Q: What is the target, and where does the binder sit?

A: The target is a 20S proteasome chaperone domain-containing protein from the leotiomyceta fungi, possibly just one domain of it. The site consists mostly of beta strands, with neighbouring loops. The binder is a 78-residue minibinder with three helices. All structures and binding effects described here are computed predictions, not measurements.

Q: The target sequence is: MANQESTSSSRRPIEISFPLPKAPDTRIHLRLTISSTSIILFLTTTVNSDTSSTAPLGSFVYAMPDRLNAGQTLSTPLYTYESSVEFTTRLAKLLARRTKRPVYVGNSISFAGAGMGGTVEEEMEGFKKVVEVVMQEVAED

The starting binder is: MSSFEKFLELIKKFEDILEKLQKAGDKFDEIAKGVDGNGYKDALEQFKKLVEDIDATSDLGKLTKEPMIKELENRINQ

Predicted complex (target, then binder):
């Protein structure tokens, strides 16, 4: 009886934040829930000089491994914000492939506040760091 | 209230539909376990039915549920 609840109780969120390397006034915040059957990830940014900004409504994407086409993933945007849906979809698909389980990603990261806008390099670095952090937490679970 | 706490309040708007979608996904995972590629489309049909049965009376729930149903239909009908 007690062991069943312990195997299903890995739903406490993990909250981590880190700065962007090239825009240290901008921080990515993640809230991560890991279970054996799924992963839930929420992401946002804050800027040190603007603590009053409204958190934007971002994109929300579901992805799962595709067993018909090995090595591929199925994904669908569940709620779309045009500027973030591509990033969010790529992240959800990668995490689903690497964790071999369904992934939900809600993403309201904004690179526009990183200096004079997000560069491709800043987006790549943010993406890589998020993946790195999530995979480390999944490995430790 | 910090910006991160405002972000967490926004997440609460997703929690109801997310919880229901997770339960449907957990059931789908049970159904799809051990099936080969021919049986996987049947499992997707059952997943679609589980999602269709979600009570999505809120505007956010309706916005979230319908794209998933459409994607599942597309995959089933390929």
């Amino acid at each position: 009886m007690a062991n069943q609840e312990s195997t299903s109780s890995s739903r406490r969120p993990i909250e981590i934040s880190f700065p962007l390397p090239k825009a240290p006034d901008t921080r990515i915040h993640l809230r991560l829930t890991i279970s054996s059957t799924s992963i839930i990830l929420f992401l946002t940014t804050t800027v040190n000089s603007d603590t009053s900004s409204t958190a934007p409504l971002g994109s929300f994407v579901y992805a799962m491994p595709d067993r018909l086409n090995a090595g591929q993933t199925l994904s669908t945007p569940l709620y779309t914000y045009e500027s973030s849906v591509e990033f969010t979809t790529r992240l959800a698909k990668l995490l689903a492939r690497r964790t071999k389980r369904p992934v939900y990603v809600g993403n309201s990261i904004s690179f526009a506040g990183a200096g004079m806008g997000g560069t491709v390099e800043e987006e790549m670095e943010g993406f890589k760091k998020v993946v790195e952090v999530v995979m480390q937490e999944v490995a430790e679970d | 209230m910090s910006s991160f706490e405002k972000f967490l309040e926004l997440i609460k708007k997703f929690e109801d539909i997310l919880e229901k979608l997770q339960k449907a996904g957990d059931k789908f995972d049970e159904i799809a376990k051990g099936v080969d590629g021919n049986g996987y489309k049947d499992a997707l049909e059952q997943f679609k039915k589980l999602v269709e049965d979600i009570d999505a009376t809120s505007d956010l729930g309706k916005l979230t549920k319908e794209p998933m149903i459409k994607e599942l239909e597309n995959r089933i009908n390929q």

Each step mutates the best binder so far, the parent sequence. What happens with Phe7Tyr and Tyr40Leu?

A: Phe7, in helix 1, rests against target Phe42, Leu43 and Thr44, while Tyr40, in helix 2, meets target Leu68. The pair comes out behind in the prediction and is dropped. The variant cannot be placed reliably. Burying a new hydroxyl or losing an aromatic ring could each be costly.

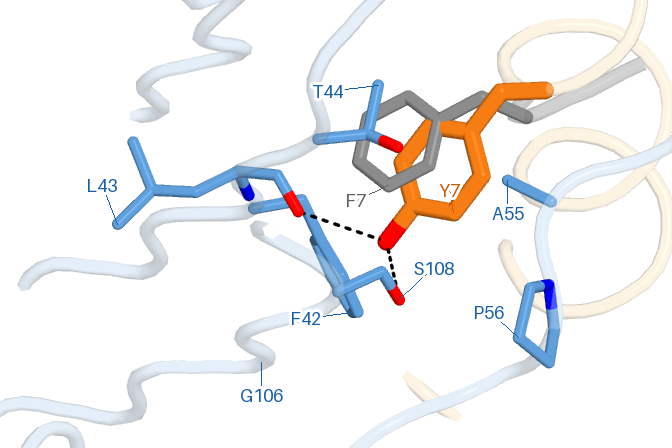
Phe7Tyr near target Phe42, Leu43 and Thr44, with the old side chain gray, the new one orange and target residues blue. Each close-up shows one of several predicted models, with close polar atoms joined by dashes; the text goes by what most predictions agree on, which may be fewer bonds.

Q: What about Ala32Glu?

A: Ala32, in helix 1, only grazes target Arg67. The mutation is inferior by the score, with no dependable binding arrangement. Glutamate might be expected to pair with arginine, but a nearby opposite charge is apparently not enough.

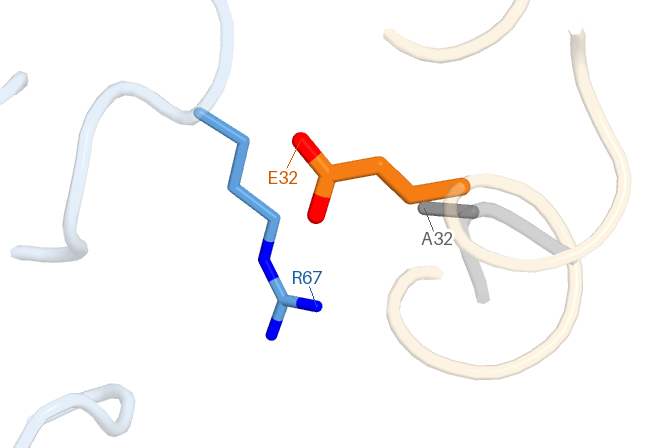
Ala32Glu beside target Arg67.

Q: And Leu21Ser with Pro67Gln?

A: Leu21 lies against target Tyr104 and makes a backbone hydrogen bond to it. Pro67, in helix 3, touches target Leu78. The prediction puts this variant behind and leaves its contacts uncertain. Serine may give up useful nonpolar cover of the tyrosine, though either mutation could be responsible.

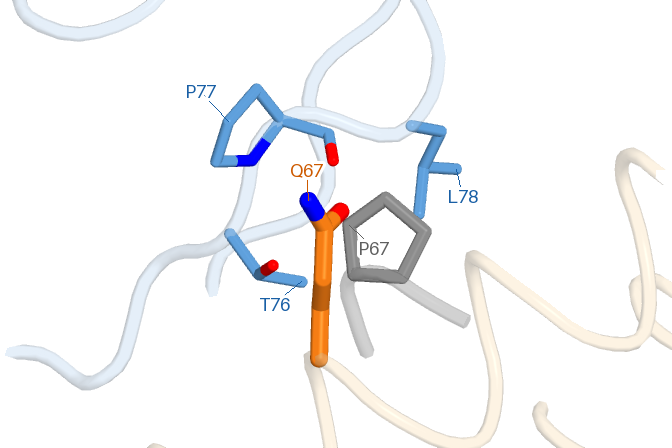
Pro67Gln near target Thr76, Pro77 and Leu78.

Q: How do Ser3Thr and Glu71Asp fare?

A: Ser3 brushes target Thr46, Asp50 and Thr51, and Glu71, in helix 3, leans on target Thr76. Although both mutations are conservative, together they are inferior by the score. No trustworthy placement emerges. Aspartate's shorter reach may matter, as may its weaker preference for helices.

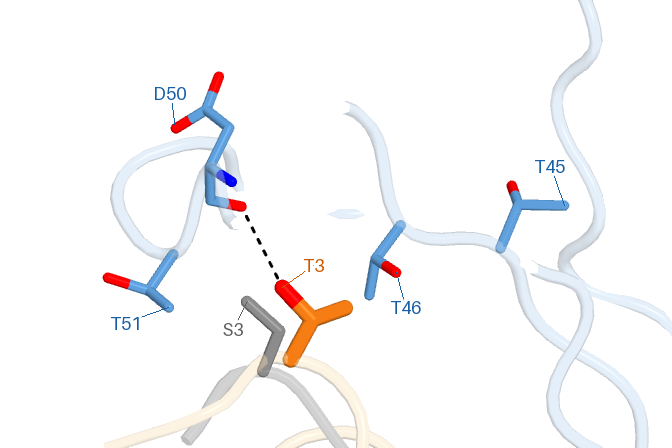
Ser3Thr near target Thr46, Asp50 and Thr51.

Q: What follows from Lys33Glu and Thr64Leu?

A: Lys33 sits in a loop without lasting target contact, while Thr64, in helix 3, touches target Phe60 and Leu78. The result is about level in the prediction, so the parent sequence stays. Glu33 also finds no steady partner, and Leu64 keeps only target Leu78, suggesting that its extra nonpolar bulk goes unused.

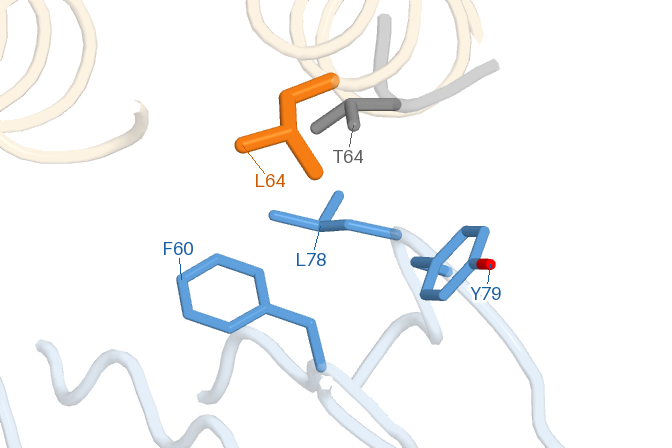
Thr64Leu near target Phe60, Leu78 and Tyr79.

Q: What about Ser3Phe with Phe14Tyr?

A: Ser3 lightly contacts target Thr46, Asp50 and Thr51. Phe14, in helix 1, meets the rings of target Phe42 and Phe60. This pair comes out behind in the prediction. Its position on the target is unresolved, so contacts cannot say whether the added ring or the added hydroxyl is at fault.

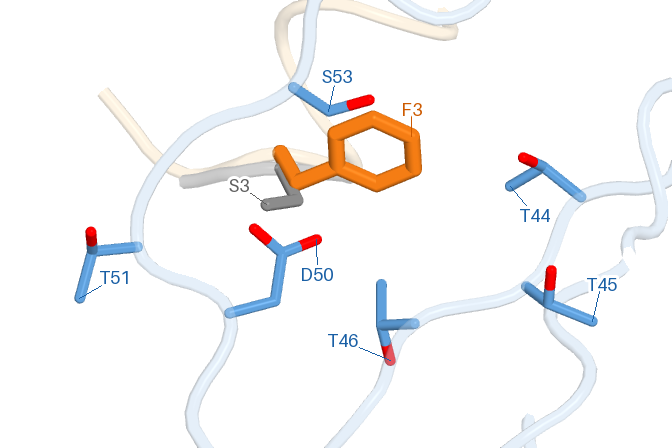
Ser3Phe near target Thr46, Asp50 and Thr51.

Q: And Leu18Phe with Lys33Ala?

A: Leu18 nestles among target Ile40, Phe42, Phe60 and Tyr104, whereas Lys33 has no regular partner. By the score, the variant is inferior, and its placement is doubtful. Crowding is a plausible cause, since a rigid ring may not fit a hollow that suits leucine, but Leu18Phe is not tested alone.

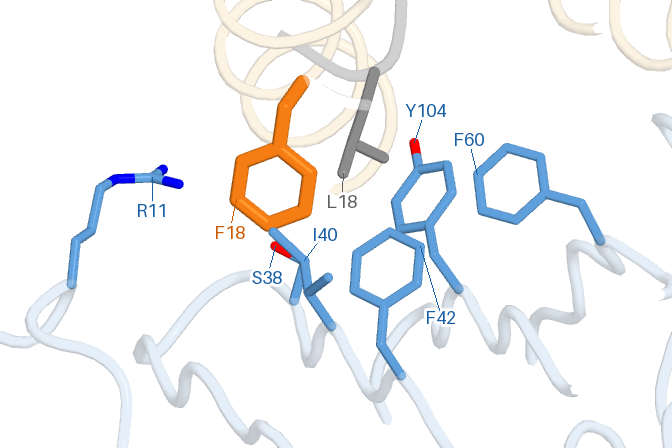
Leu18Phe, laid onto the parent sequence's pose, among target Ile40, Phe42, Phe60 and Tyr104.

Q: What do Phe7Gln and Asp26Lys do?

A: Phe7 covers target Phe42, Leu43 and Thr44, and Asp26 hydrogen-bonds to target Thr37. The variant falls behind in the prediction, without a reliable model of its contacts. Glutamine probably covers the strand less well than a ring, and lysine's side chain cannot accept a hydrogen bond as aspartate's can.

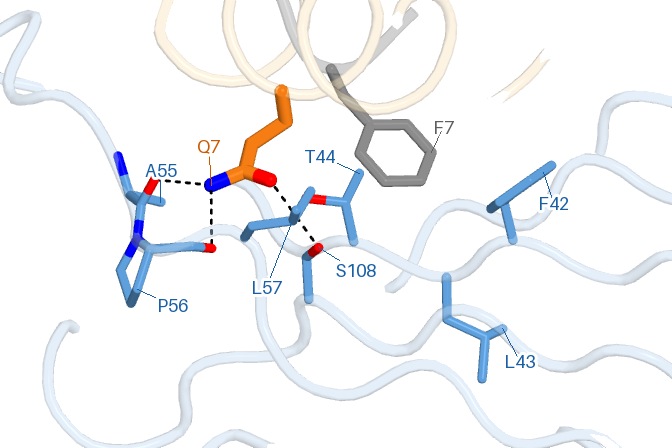
Phe7Gln near target Phe42, Leu43 and Thr44.

Q: How about Phe28Ile with Glu71Asp?

A: Phe28 contacts target Met64, and Glu71 contacts target Thr76. This step is inferior by the score, so the starting binder remains the parent sequence. The new geometry is uncertain. Both variants containing Asp71 do poorly, which casts suspicion on it, but losing the ring beside the methionine could also matter.

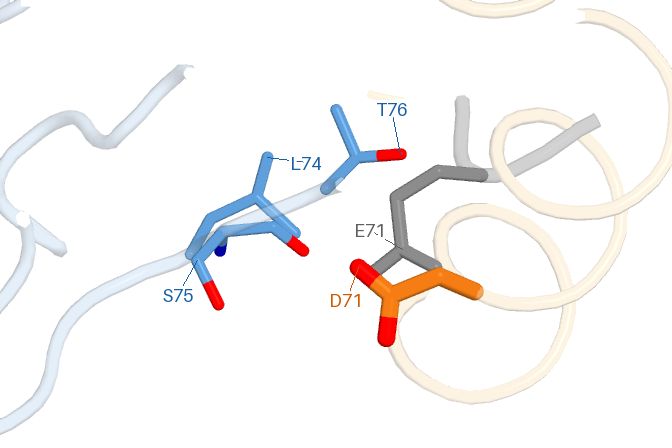
Glu71Asp near target Leu74, Ser75 and Thr76.

Q: What about Glu71Phe?

A: Glu71 has target Thr76 as its partner. The mutation comes out far ahead in the prediction and enters the parent sequence. The binder shifts, and Phe71 reaches target Tyr62, Met64, Leu74, Ser75 and Thr76. A broad ring probably suits this largely hydrophobic patch much better than a carboxylate, which is costly to remove from water.

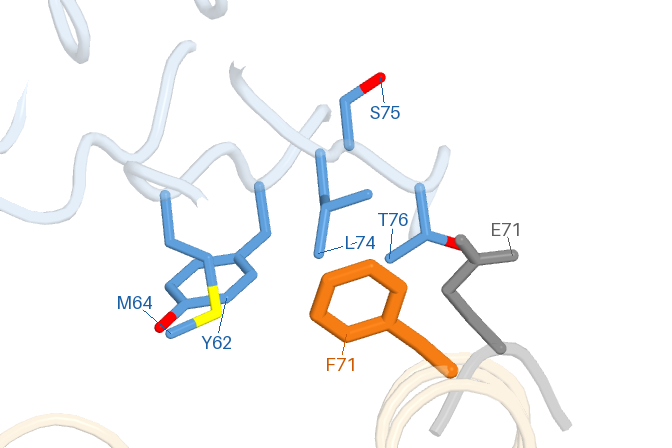
Glu71Phe among target Tyr62, Met64, Leu74, Ser75 and Thr76.

Q: How do Phe4Leu and Leu10Glu compare with that parent sequence?

A: In helix 1, Phe4 touches target His29 and Leu10 touches target Leu57. The pair is roughly equal by the score and is not kept. Leu4 retains the histidine contact, Glu10 only skims target Ala55 and Leu57, and binder Leu8 picks up target Arg31. These positions seem tolerant, although gains and losses might cancel.

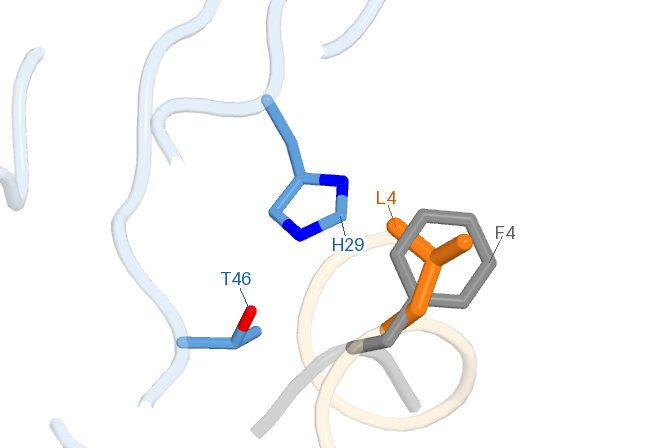
Phe4Leu near target His29 and Thr46.

Q: And Lys6Asn with Gly34Tyr?

A: Lys6 grazes target Ser53 and Thr54, and Gly34, in a loop, grazes target Arg67. The prediction is essentially unchanged, and the parent sequence stands. Asn6 brushes target Thr54 and Ala55, while Tyr34 makes no persistent contact. An aromatic ring presumably adds little without a surface to cover.

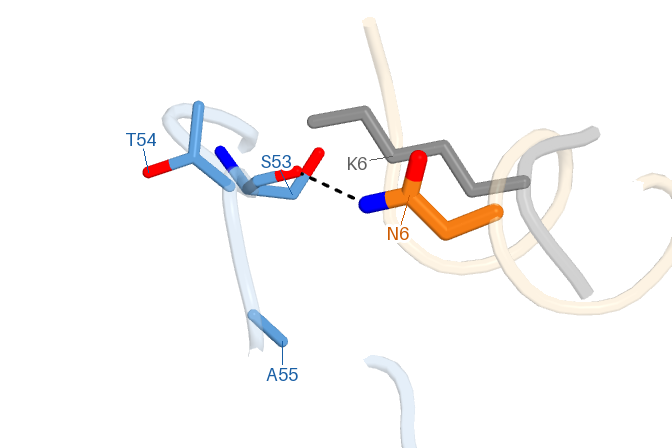
Lys6Asn near target Ser53, Thr54 and Ala55.

Q: What happens with Leu10Pro and Arg75His?

A: Leu10 meets target Leu57. Arg75, in helix 3, forms a salt bridge with target Asp66 and lies against target Leu68 and Leu74. The variant comes out about even in the prediction and is set aside. His75 keeps both leucines but loses the bridge, which therefore seems dispensable. Pro10 touches target Thr54 and Leu57, binder Phe4 gains target Glu15 and Ile16, and binder Lys6 gains target Ser52. Those additions may offset the strain proline usually puts on a helix.

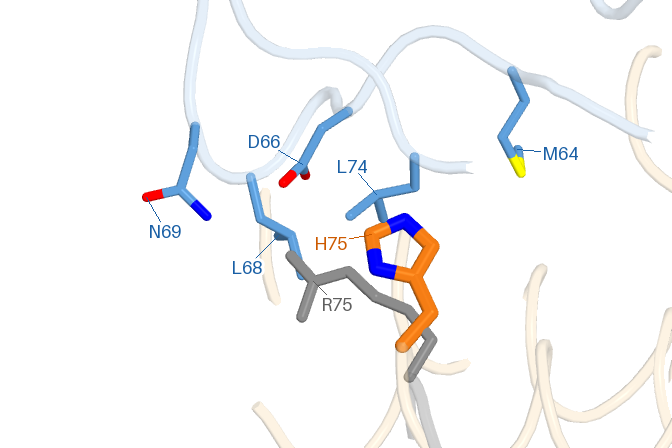
Arg75His near target Asp66, Leu68 and Leu74.

Q: What does Phe47Ile do?

A: Phe47, in helix 2, makes only glancing contact with target Tyr62. The mutation is far inferior by the score and is dropped. Ile47 has no stable target contact, while binder Phe4 gains target Thr44 and binder Leu63 gains target Tyr79. These contacts do not explain so large a loss. Perhaps the ring supports the binder's own helical bundle.

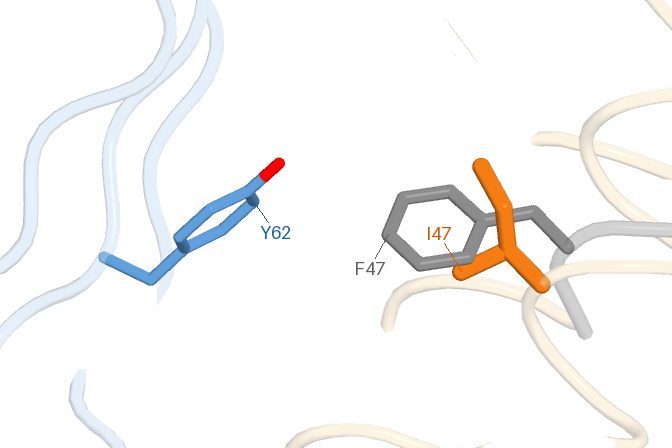
Phe47Ile beside target Tyr62.

Q: What about Phe14Tyr with Arg75Ile?

A: Phe14 sits against target Phe42 and Phe60, while Arg75 pairs with target Asp66 and touches target Leu68 and Leu74. The pair comes out ahead in the prediction, and both are carried forward. Tyr14 keeps both rings and adds target Leu57, and Ile75 retains only target Leu74. Wider aromatic coverage or a compact nonpolar neighbour for the leucine could help. The earlier loss with Tyr14 may thus reflect Ser3Phe or the different parent sequence.

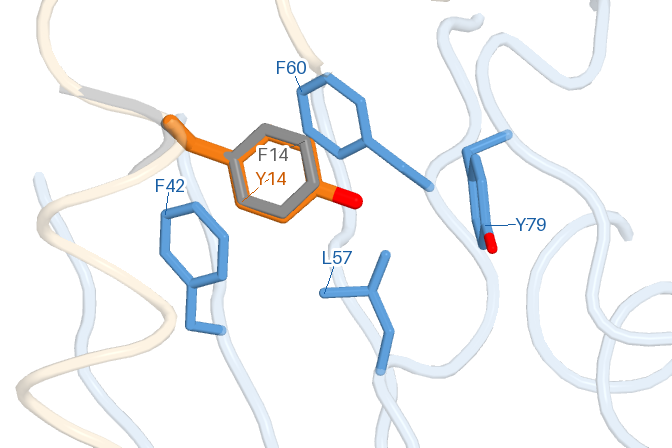
Phe14Tyr near target Phe42, Leu57 and Phe60.

Q: And Ile11His with Phe71Leu?

A: Ile11 contacts target Arg31 and Phe42, and Phe71 spans target Tyr62, Met64 and Leu74 through Thr76. This variant is inferior by the score and is discarded. His11 keeps target Phe42 and hydrogen-bonds to target Arg31, and binder Phe4 gains target Glu15, but Leu71 loses target Met64 and Leu74. Leucine probably underfills that patch, though the more polar His11 may contribute.

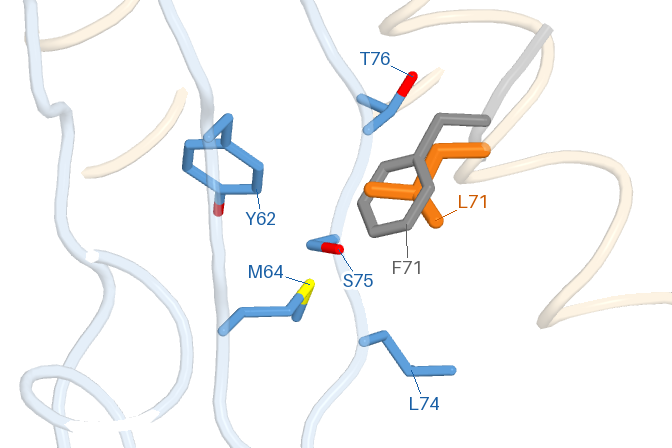
Phe71Leu among target Tyr62, Met64, Leu74, Ser75 and Thr76.

Q: How do Ser3Lys and Ile75Phe fare?

A: Ser3 now rests on target Thr46, and Ile75 on target Leu74. The score is about the same, so neither mutation is kept. Lys3 skims several target residues, including Asp50. Phe75 reaches target Met64, Asp66 and Leu74, and binder Gln78 gains a hydrogen bond to target Asp66. Extra contacts near the binder's ends appear to bring little net benefit.

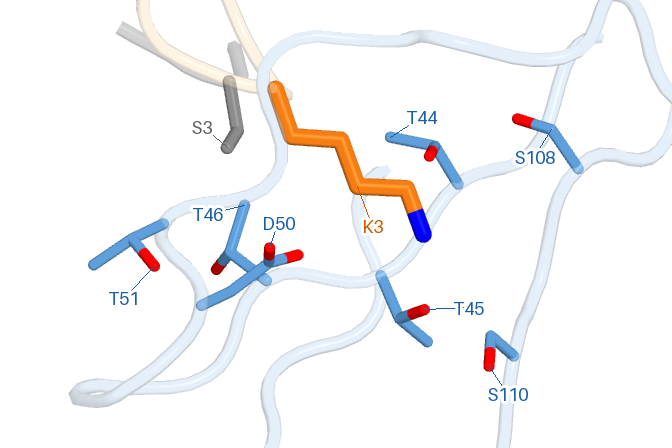
Ser3Lys near target Thr44, Thr45, Thr46 and Asp50.

Q: What about Gly25His with Pro67Lys?

A: Gly25, in helix 1, has no consistent target contact, and Pro67 touches target Leu78. The pair is superior by the score, and both are kept. His25 fits against target Ser38, Tyr62, Pro102 and Tyr104, hydrogen-bonding to the last. Lys67 retains target Leu78, while binder Thr64 loses target Phe60 and Leu78. Histidine plausibly fills vacant space, and replacing glycine and proline may steady both helices, but the contributions cannot be separated.

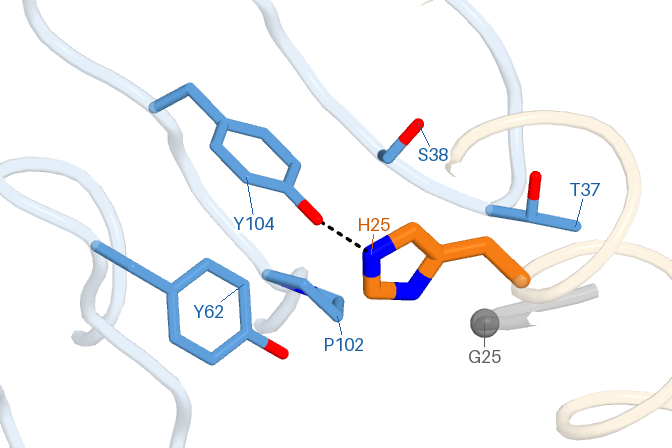
Gly25His near target Ser38, Tyr62, Pro102 and Tyr104.

Q: Which design is best overall?

A: The one carrying Phe14Tyr, Gly25His, Pro67Lys, Glu71Phe and Arg75Ile comes out far ahead of the start in the prediction, with a confidently modelled interface. Its sequence is: MSSFEKFLELIKKYEDILEKLQKAHDKFDEIAKGVDGNGYKDALEQFKKLVEDIDATSDLGKLTKEKMIKFLENIINQ

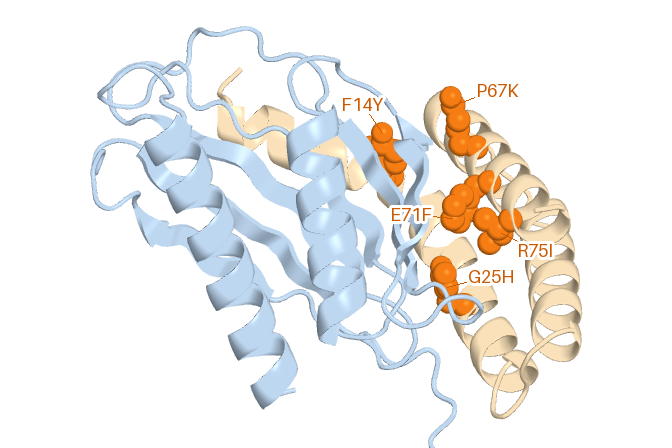
The whole final complex, with the target pale blue, the binder pale orange and side chains that differ from the start as orange spheres.

Q: What does this target want from a binder?

A: The predictions favor hydrophobic coverage of its strands by two helices. In helix 1, binder Phe7, Ile11, Tyr14 and Leu18 surround target Phe42, and binder Leu21 covers target Tyr104. Polar residues continue that face, with binder Gln22, His25 and Asp26 hydrogen-bonding to target Ser38, Tyr104 and Thr37, respectively.

In helix 3, the clearest preference is an aromatic ring at binder position 71, across target Tyr62, Met64 and Leu74. Binder Lys67 and Met68 cover target Leu78, while binder position 75 accepts varied side chains that reach target Leu74, with no apparent need for a salt bridge.

The predictions also favor keeping binder Phe47, despite its slight contact, and avoiding glutamate at binder position 32. More tentatively, because these mutations come in pairs, they disfavor added polarity at binder positions 7, 11 and 21, a ring at 18, and a smaller side chain at 71.